# Substitutions in a nanobody against a bacterial proteasome alpha subunit

The starting design was a nanobody that sat against the C-terminal region of bacterial proteasome subunit alpha, using both its CDR loops and its framework.

Target sequence: MLEEPYRWVEAINNRREYVEDQLASGSPVVGTTYADGVLLLTATPGPRKLFEVYDEIAFAAVGHPADIEKLRKAVIDIAHLEGFNLSANDVTLQRLVSFGIGPLMKAAFDELFRSPFVARVLMAELDPDGGGDAFFTIDADGSFAQSGGVAAISGNTESAQAMTAQLQETSPELPLDQALGAALEVWGLGRLTLDARDGDREVPSAEAVRDFLKGGLQGLTVEAAVLDRDRAAKSKFRLLTAEQLAEPLASYFEV

Starting nanobody: QVQLVESGGGLVQTGDSLRLSCAASGRTDSILIMGWFRQAPGKERELVAAIRWSSGSTYYADFAKGRFTISRDNAKNMLYLRMSSLKPEDTAVYYCAALARVETGGRIGVQMYWGQGTQVTVSS

Predicted complex (target, then binder):
Amino acid sequence: MLEEPYRWVEAINNRREYVEDQLASGSPVVGTTYADGVLLLTATPGPRKLFEVYDEIAFAAVGHPADIEKLRKAVIDIAHLEGFNLSANDVTLQRLVSFGIGPLMKAAFDELFRSPFVARVLMAELDPDGGGDAFFTIDADGSFAQSGGVAAISGNTESAQAMTAQLQETSPELPLDQALGAALEVWGLGRLTLDARDGDREVPSAEAVRDFLKGGLQGLTVEAAVLDRDRAAKSKFRLLTAEQLAEPLASYFEV
Amino acid sequence: QVQLVESGGGLVQTGDSLRLSCAASGRTDSILIMGWFRQAPGKERELVAAIRWSSGSTYYADFAKGRFTISRDNAKNMLYLRMSSLKPEDTAVYYCAALARVETGGRIGVQMYWGQGTQVTVSS
């Protein structure tokens, strides 16, 4: 008690290191804008990672599946409660993050007698009029950042930064098939960068990433979803078909 | 959900022919593309030939054209690679690979499957 300020800081730092160690091998998630909306892509050995939260809002995460499921359900409940109590137009990504999932994750992280959520979250919101598509990334301590157009989460910060840098050089007006190919290469860059632990700080070449992808998807299911601006339904969220996902991977069979 | 088992590898001499087989089992109705890759010691895995499962459209790497033939038997879920005029540089582990759809548990995606490989050694 009398020494709690310095011991509390030490305990929080130990908790941060614990979460970072648990996330270190997590499979990346790519978020980007394409001609008709928002594209999310990942590859995972486990259950699906790309979800609808609300009409024009999507959710993805890296981390422990049980914690991800708790966070997903919580965000969905918050979104529906706000839509029911106020209006559907009041359900925005900014509000869900600032007043919902951000504080939730921070509270769990600060409670030293409770397990933190072992997760990083990526959420996206489609602008139905275009030009305003937005992303939020939320870390396990509840800190969050907004970006327009692109975002990435990964097992570490260096990998996510490399992914984001490559995404920023990709046109936001690509047709879906080209955007998928670009997103897959960004996923590969993120995964390859996670594996580079021997002090090599060079950004891998596009050729090195494509070579890595030939074997690096073994045991993983590639999945992608869009928030599709042209979808006639109220919900803009749509999982891509296996045939659509196969085309960028088919290039490895056709040199 | 798809298992691939290669067979037919072995030691042969320059100029010989050899036929590799790949048996696919499990959810074989989900297969979209199959192909043969090879990996020599110290080299990266490279595509040899591929076939789109439904259409039968084929592709061959330049080193394989005129010497290797990919084929399939959809009824038996078998993929074949007939290799002729073999050279020492064809020495490698040959892998069967498949790209297949995944549609279970609300999940839609694709997965790549690999066999364990079969060794082909071509002596001079």

Numbering runs sequentially along each chain, without an antibody scheme. In CDR3, Val110 paired backbones with target Val222, while Arg101 formed a salt bridge with target Glu243. Binder Ile33, Phe37, Leu47, Ala50, Ala97 and Met112 surrounded target Phe253, and CDR2 reached target Glu247 and Glu254. All structures and binding effects here were computed, and none was measured. Each trial modified the best design so far, called the template.

## Trial 1: I51F/I108V

The modeled change was I51F/I108V, and it appeared to enhance binding. CDR2 position 51 had no steady target contact with either side chain. In CDR3, Ile108 had rested against target Leu239 and Thr241, and the shorter valine kept only Thr241. These contacts did not explain the gain, and neither substitution could be credited alone. Both entered the template.

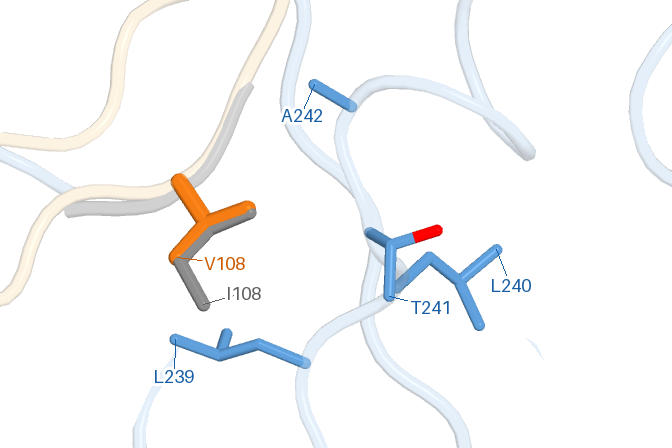
I108V beside target Leu239, Thr241 and Ala242, with the old side chain gray, the new one orange and target residues blue. Throughout, dashed lines are the polar contacts of just the one model drawn; only those that persist from model to model count as bonds in the text.

## Trial 2: L32P/G106K

With L32P/G106K introduced, the predicted verdict was severe impairment. Leu32 in CDR1 had brushed target Ala242, Glu243 and Ala246, and Gly106 in CDR3 had grazed target Arg48 and Leu239. The variant could not be placed reliably and was dropped. Proline may have distorted CDR1, or lysine may have been repelled by Arg48.

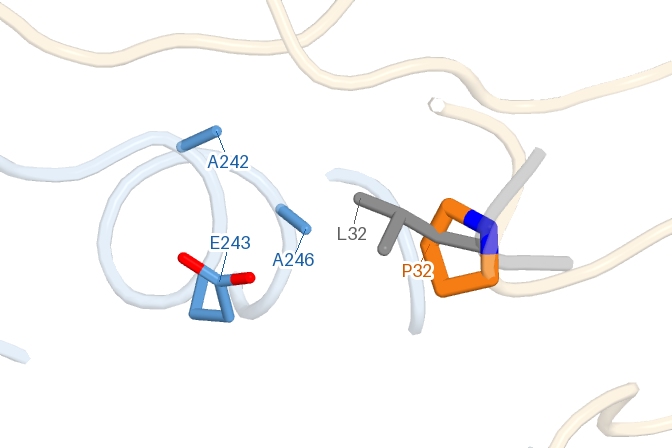
L32P laid onto the template's pose, near target Ala242, Glu243 and Ala246.

## Trial 3: Y59R/G109A

The model estimated that Y59R/G109A greatly diminished binding. Tyr59 in CDR2 had leaned on target Glu254, while Gly109 in CDR3 lay close to target Thr221, Val222 and Leu245. No dependable pose emerged, and the template stood. Losing the ring could have mattered, as could adding a methyl group beside the backbone pairing.

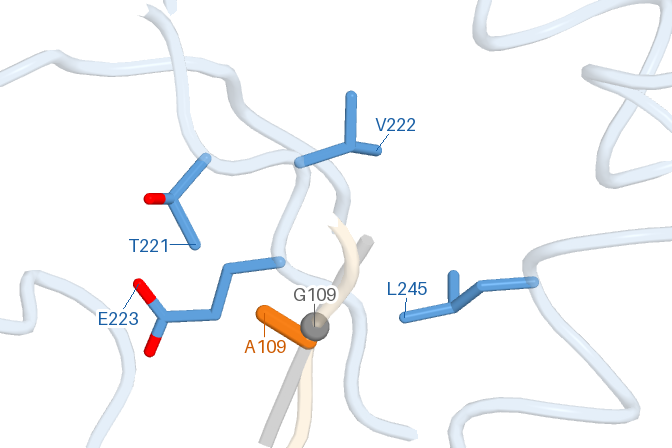
G109A near target Thr221, Val222, Glu223 and Leu245.

## Trial 4: R101K/M112L

The R101K/M112L variant had predicted binding on par with the template. In CDR3, Lys101 lost the salt bridge to target Glu243 and rested on Ala242 instead. Leu112 kept methionine's contact with target Phe253 and added Lys214, while binder Ala50 picked up target Val255. Gains may have offset the loss, and the pair was not kept.

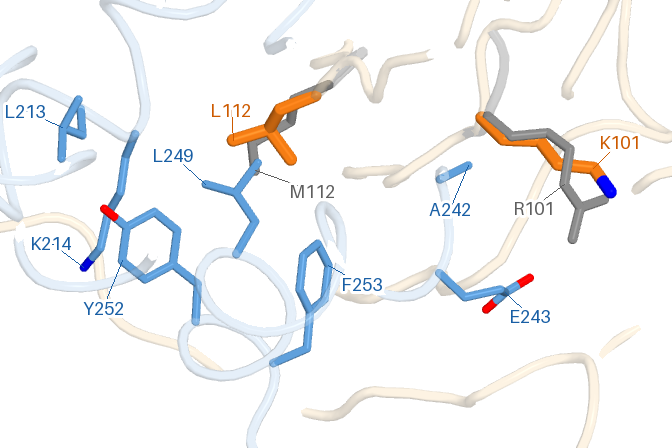
R101K/M112L with target Lys214, Ala242, Glu243 and Phe253.

## Trial 5: S54D

Introduced into the binder, S54D left the computed affinity about the same. Neither serine nor aspartate at this CDR2 position held a target contact, so the added charge was probably too distant to matter. Serine stayed.

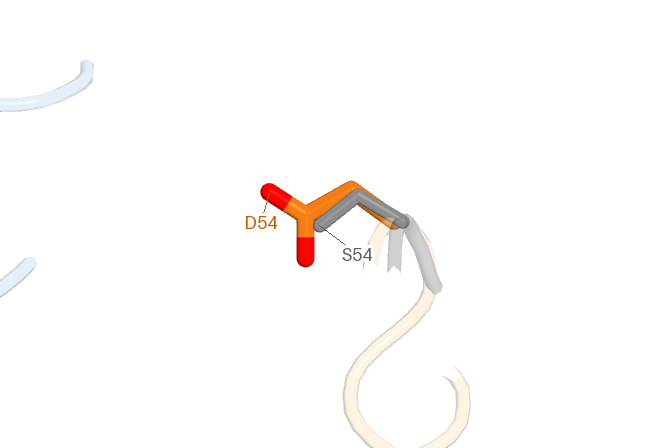
S54D, with no target residue close enough to draw.

## Trial 6: Y59K/L99Y

In this binder, Y59K/L99Y sharply reduced predicted binding. Tyr59 had contacted target Glu254, and Leu99 in CDR3 had fitted against Ala246 and Leu249 on the target helix. The variant had no convincing placement and was discarded. A larger, more polar tyrosine may have suited that hydrophobic patch poorly, though position 59 also lost its ring again.

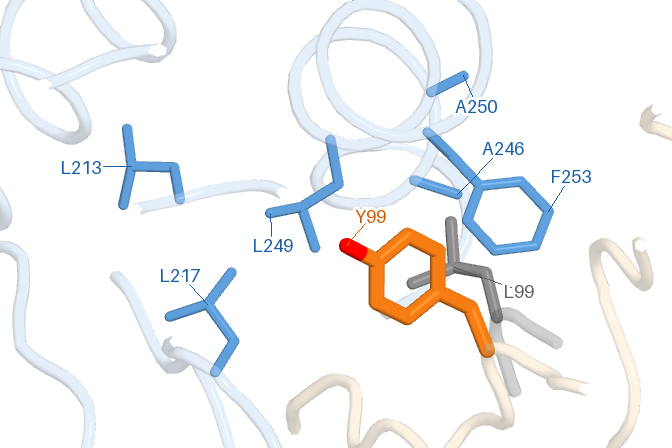
L99Y among target Ala246, Leu249, Ala250 and Phe253.

## Trial 7: G35R

When G35R was modeled, it appeared to impair binding severely. Gly35 in CDR1 had just reached target Phe253. Arginine hydrogen-bonded to the backbone of target Ala250, and binder Leu32 settled onto target Ala242 and Glu243. However, binder Ile33 lost target Phe253 and Val255, and binder Glu44 lost its packing with target Asp211. The long, charged side chain probably disturbed the fit around Phe253, and glycine stayed.

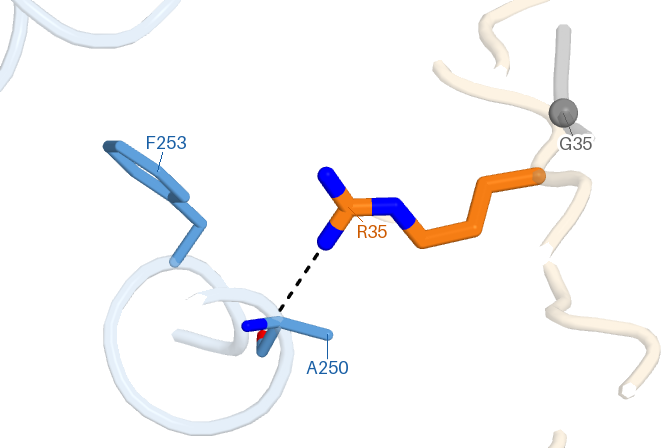
G35R beside target Ala250 and Phe253.

## Trial 8: G106I

For G106I, the predicted verdict was essentially no change. Where glycine had only skimmed target Arg48, Ile106 lay against it and hydrogen-bonded to it through the binder backbone. Binder Ala50 gained target Val255, but binder Arg107 lost its hydrogen bond to the backbone of target Thr44. This looked like an even trade and was not adopted.

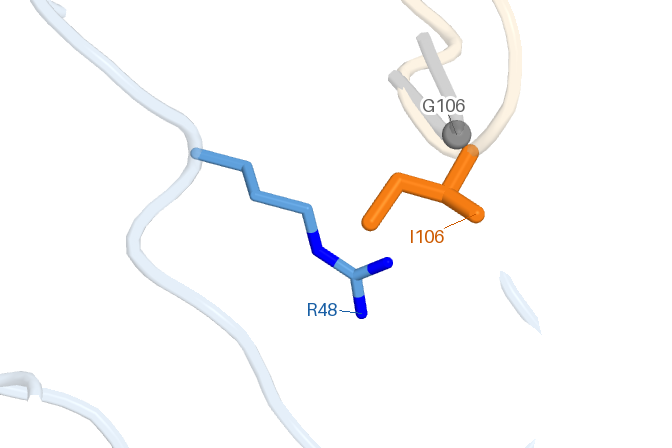
G106I beside target Arg48.

## Trial 9: G35K/R101H

By the model's estimate, G35K/R101H weakened binding drastically. The pair put a long, charged side chain near target Phe253 and removed the arginine that had paired with target Glu243. Either could have hurt, but no trustworthy pose was available to inspect. Neither was retained.

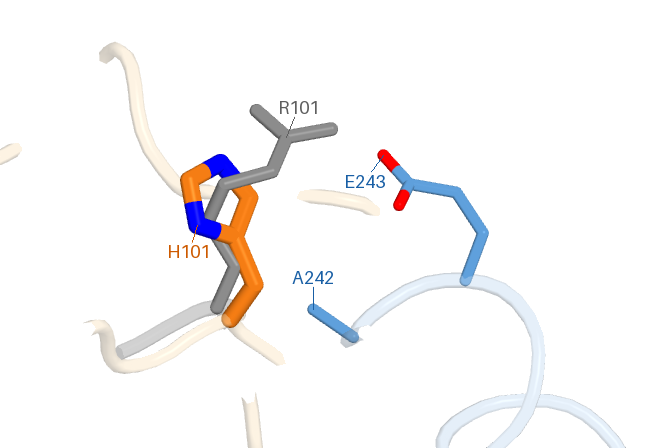
R101H laid onto the template's pose, near target Ala242 and Glu243.

## Trial 10: A97M/Q111W

The A97M/Q111W variant was predicted to bind far more weakly than the template. In CDR3, Ala97 had touched target Phe253, and Gln111 had lain against target Leu220. Both replacements added bulk, so crowding was plausible, but the variant's position was too uncertain to show where. The template was unchanged.

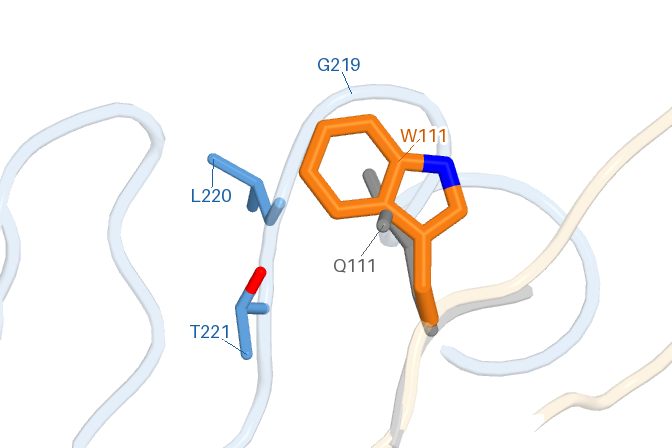
Q111W near target Gly219, Leu220 and Thr221.

## Trial 11: G35K

Introduced alone, G35K badly compromised the computed affinity and was rejected. Like arginine, lysine hydrogen-bonded to the backbone of target Ala250 while binder Leu32 gained packing on the helix. Binder Ile33 lost target Ala250, Phe253 and Val255. Lysine alone could therefore have accounted for trial 9, and a new hydrogen bond apparently could not repay the disruption around Phe253.

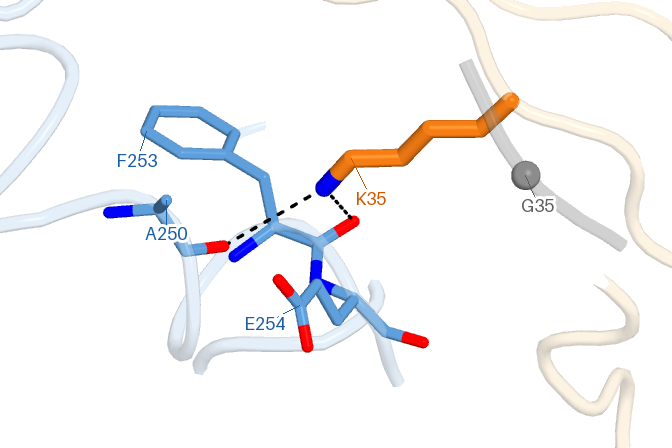
G35K beside target Ala250, Phe253 and Glu254.

## Trial 12: A50N

In this nanobody, A50N boosted predicted binding. Ala50 in CDR2 had touched target Phe253, whereas asparagine hydrogen-bonded to target Glu254. Binder Leu32 closed onto target Ala242, Glu243 and Ala246, although binder Ile33 and Leu47 lost Phe253, and Ile33 also lost target Val255.

An amide is a good donor to a carboxylate, making that bond the likeliest source of the gain, since similar shifts at binder Leu32 and Ile33 had accompanied the losses at position 35. Asn50 joined the template.

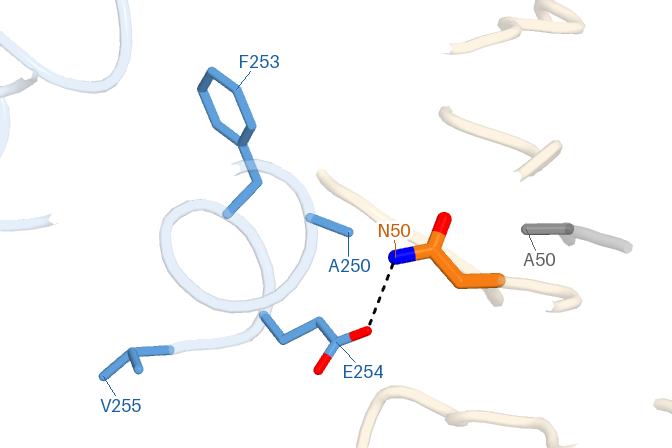
A50N with target Ala250, Phe253, Glu254 and Val255.

## Trial 13: L32I/R101Y

Modeled together, L32I/R101Y appeared to damage binding heavily. Binder Leu32 and Arg101 had both contacted target Ala242 and Glu243. Isoleucine branches closer to the backbone and tyrosine cannot keep a salt bridge, so either might have spoiled this shared patch. The variant found no reliable pose and was set aside.

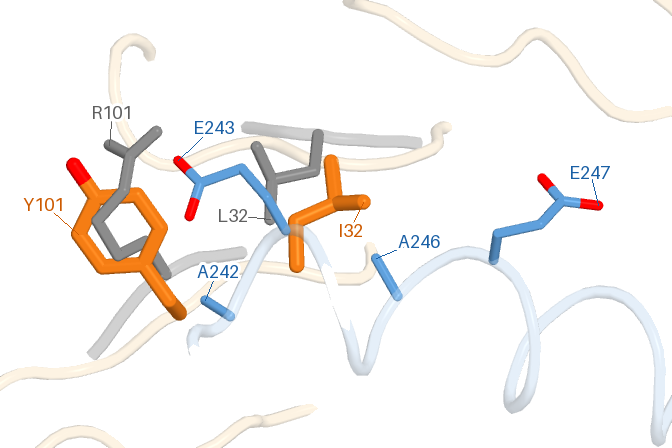
L32I/R101Y laid onto the template's pose, near target Ala242, Glu243, Ala246 and Glu247.

## Trial 14: L32R

With L32R introduced, the prediction was a large loss of binding. Leucine had covered target Ala242, Glu243 and Ala246, and the arginine variant could not be confidently positioned. Despite the nearby glutamate, this alanine-rich surface seemed to prefer leucine's hydrophobic shape to a complementary charge. Leucine stayed.

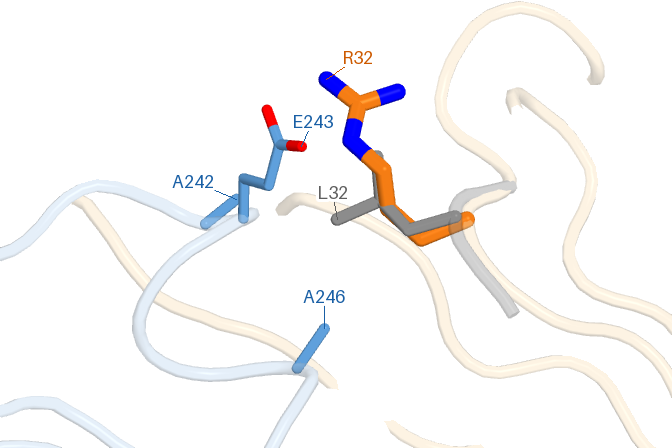
L32R beside target Ala242, Glu243 and Ala246.

## Trial 15: V102A

The model estimated that V102A left binding much as it was. Shortening this CDR3 residue reduced its packing against target Thr221 to a glancing contact. Binder Gln111 gained a hydrogen bond to Thr221 and let go of target Leu220, perhaps compensating. The template kept valine.

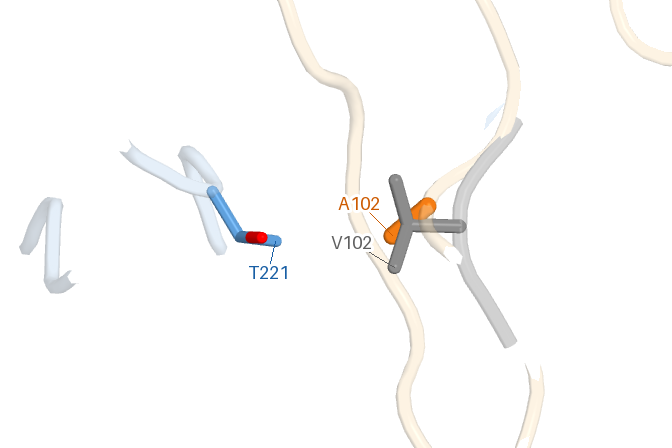
V102A beside target Thr221.

## Trial 16: L32N/Y59W

The L32N/Y59W variant had much weaker modeled binding than the template and was dropped. Leu32 had supplied nonpolar packing on the target helix, while Tyr59 had rested on target Glu254 and hydrogen-bonded to its backbone. Asparagine's polarity or the missing tyrosine hydroxyl could have been responsible, but no credible pose emerged.

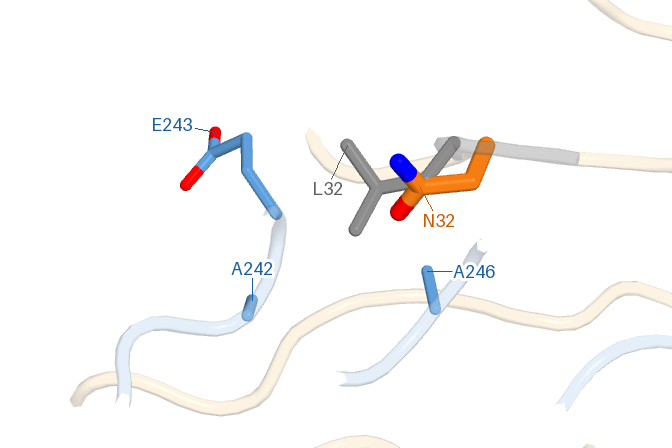
L32N near target Ala242, Glu243 and Ala246.

## Trial 17: R52Y/A97M

Introduced into the binder, R52Y/A97M improved the predicted affinity. Arg52 in CDR2 had formed salt bridges with target Glu247 and Glu254. Tyrosine instead lay against target Glu247 and Ala250 and hydrogen-bonded to Glu254. Position 97 had no steady target contact before or after. Binder Ile33 gained target Glu247 and binder Val110 gained target Leu249, while binder Leu99 lost target Ala246.

Tyrosine's mix of packing and hydrogen bonding was a plausible cause, but methionine might have helped indirectly. Both were kept. Tolerance of Met97 also cast suspicion on Q111W in trial 10, although the templates differed.

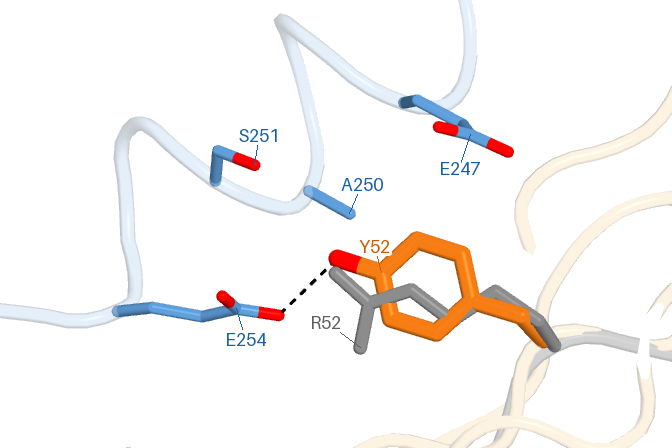
R52Y with target Glu247, Ala250, Ser251 and Glu254.

## The final design and what this target wants

The best design carried A50N/I51F/R52Y/A97M/I108V and was predicted to bind far better than the start, with a confidently modeled interface.

Final sequence: QVQLVESGGGLVQTGDSLRLSCAASGRTDSILIMGWFRQAPGKERELVANFYWSSGSTYYADFAKGRFTISRDNAKNMLYLRMSSLKPEDTAVYYCMALARVETGGRVGVQMYWGQGTQVTVSS

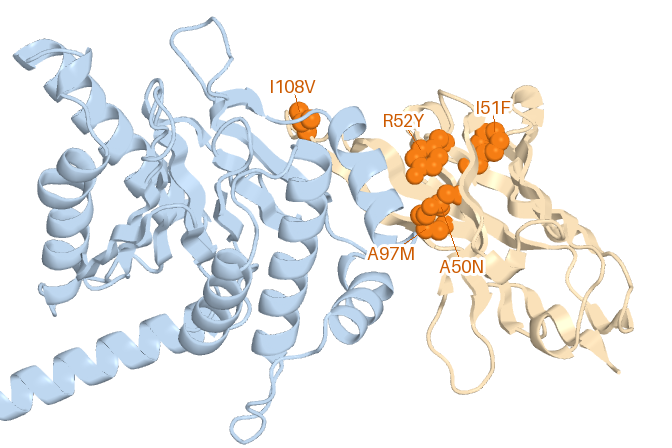
The whole final complex, with the target pale blue, the binder pale orange and side chains that differ from the start as orange spheres.

The predictions favored a binder that covered the target's C-terminal helical stretch with hydrophobic side chains: Leu32, Ile33, Leu99 and Val110, plus Phe37 and Met112 against target Phe253. Around target Glu254, they favored neutral hydrogen-bond donors, supplied by binder Asn50, Tyr52 and Tyr59. CDR3 also held the target backbone through Val110 and Arg107. Binder Arg101 paired with target Glu243, though lysine was tolerated alongside M112L, and S54D, V102A and G106I made little difference.

The clearest things to avoid were long, positive side chains at binder position 35 and arginine at 32. Replacing binder Tyr59 or enlarging Leu99, Gly109 or Gln111 also looked risky in the predictions, but that evidence came only from paired substitutions.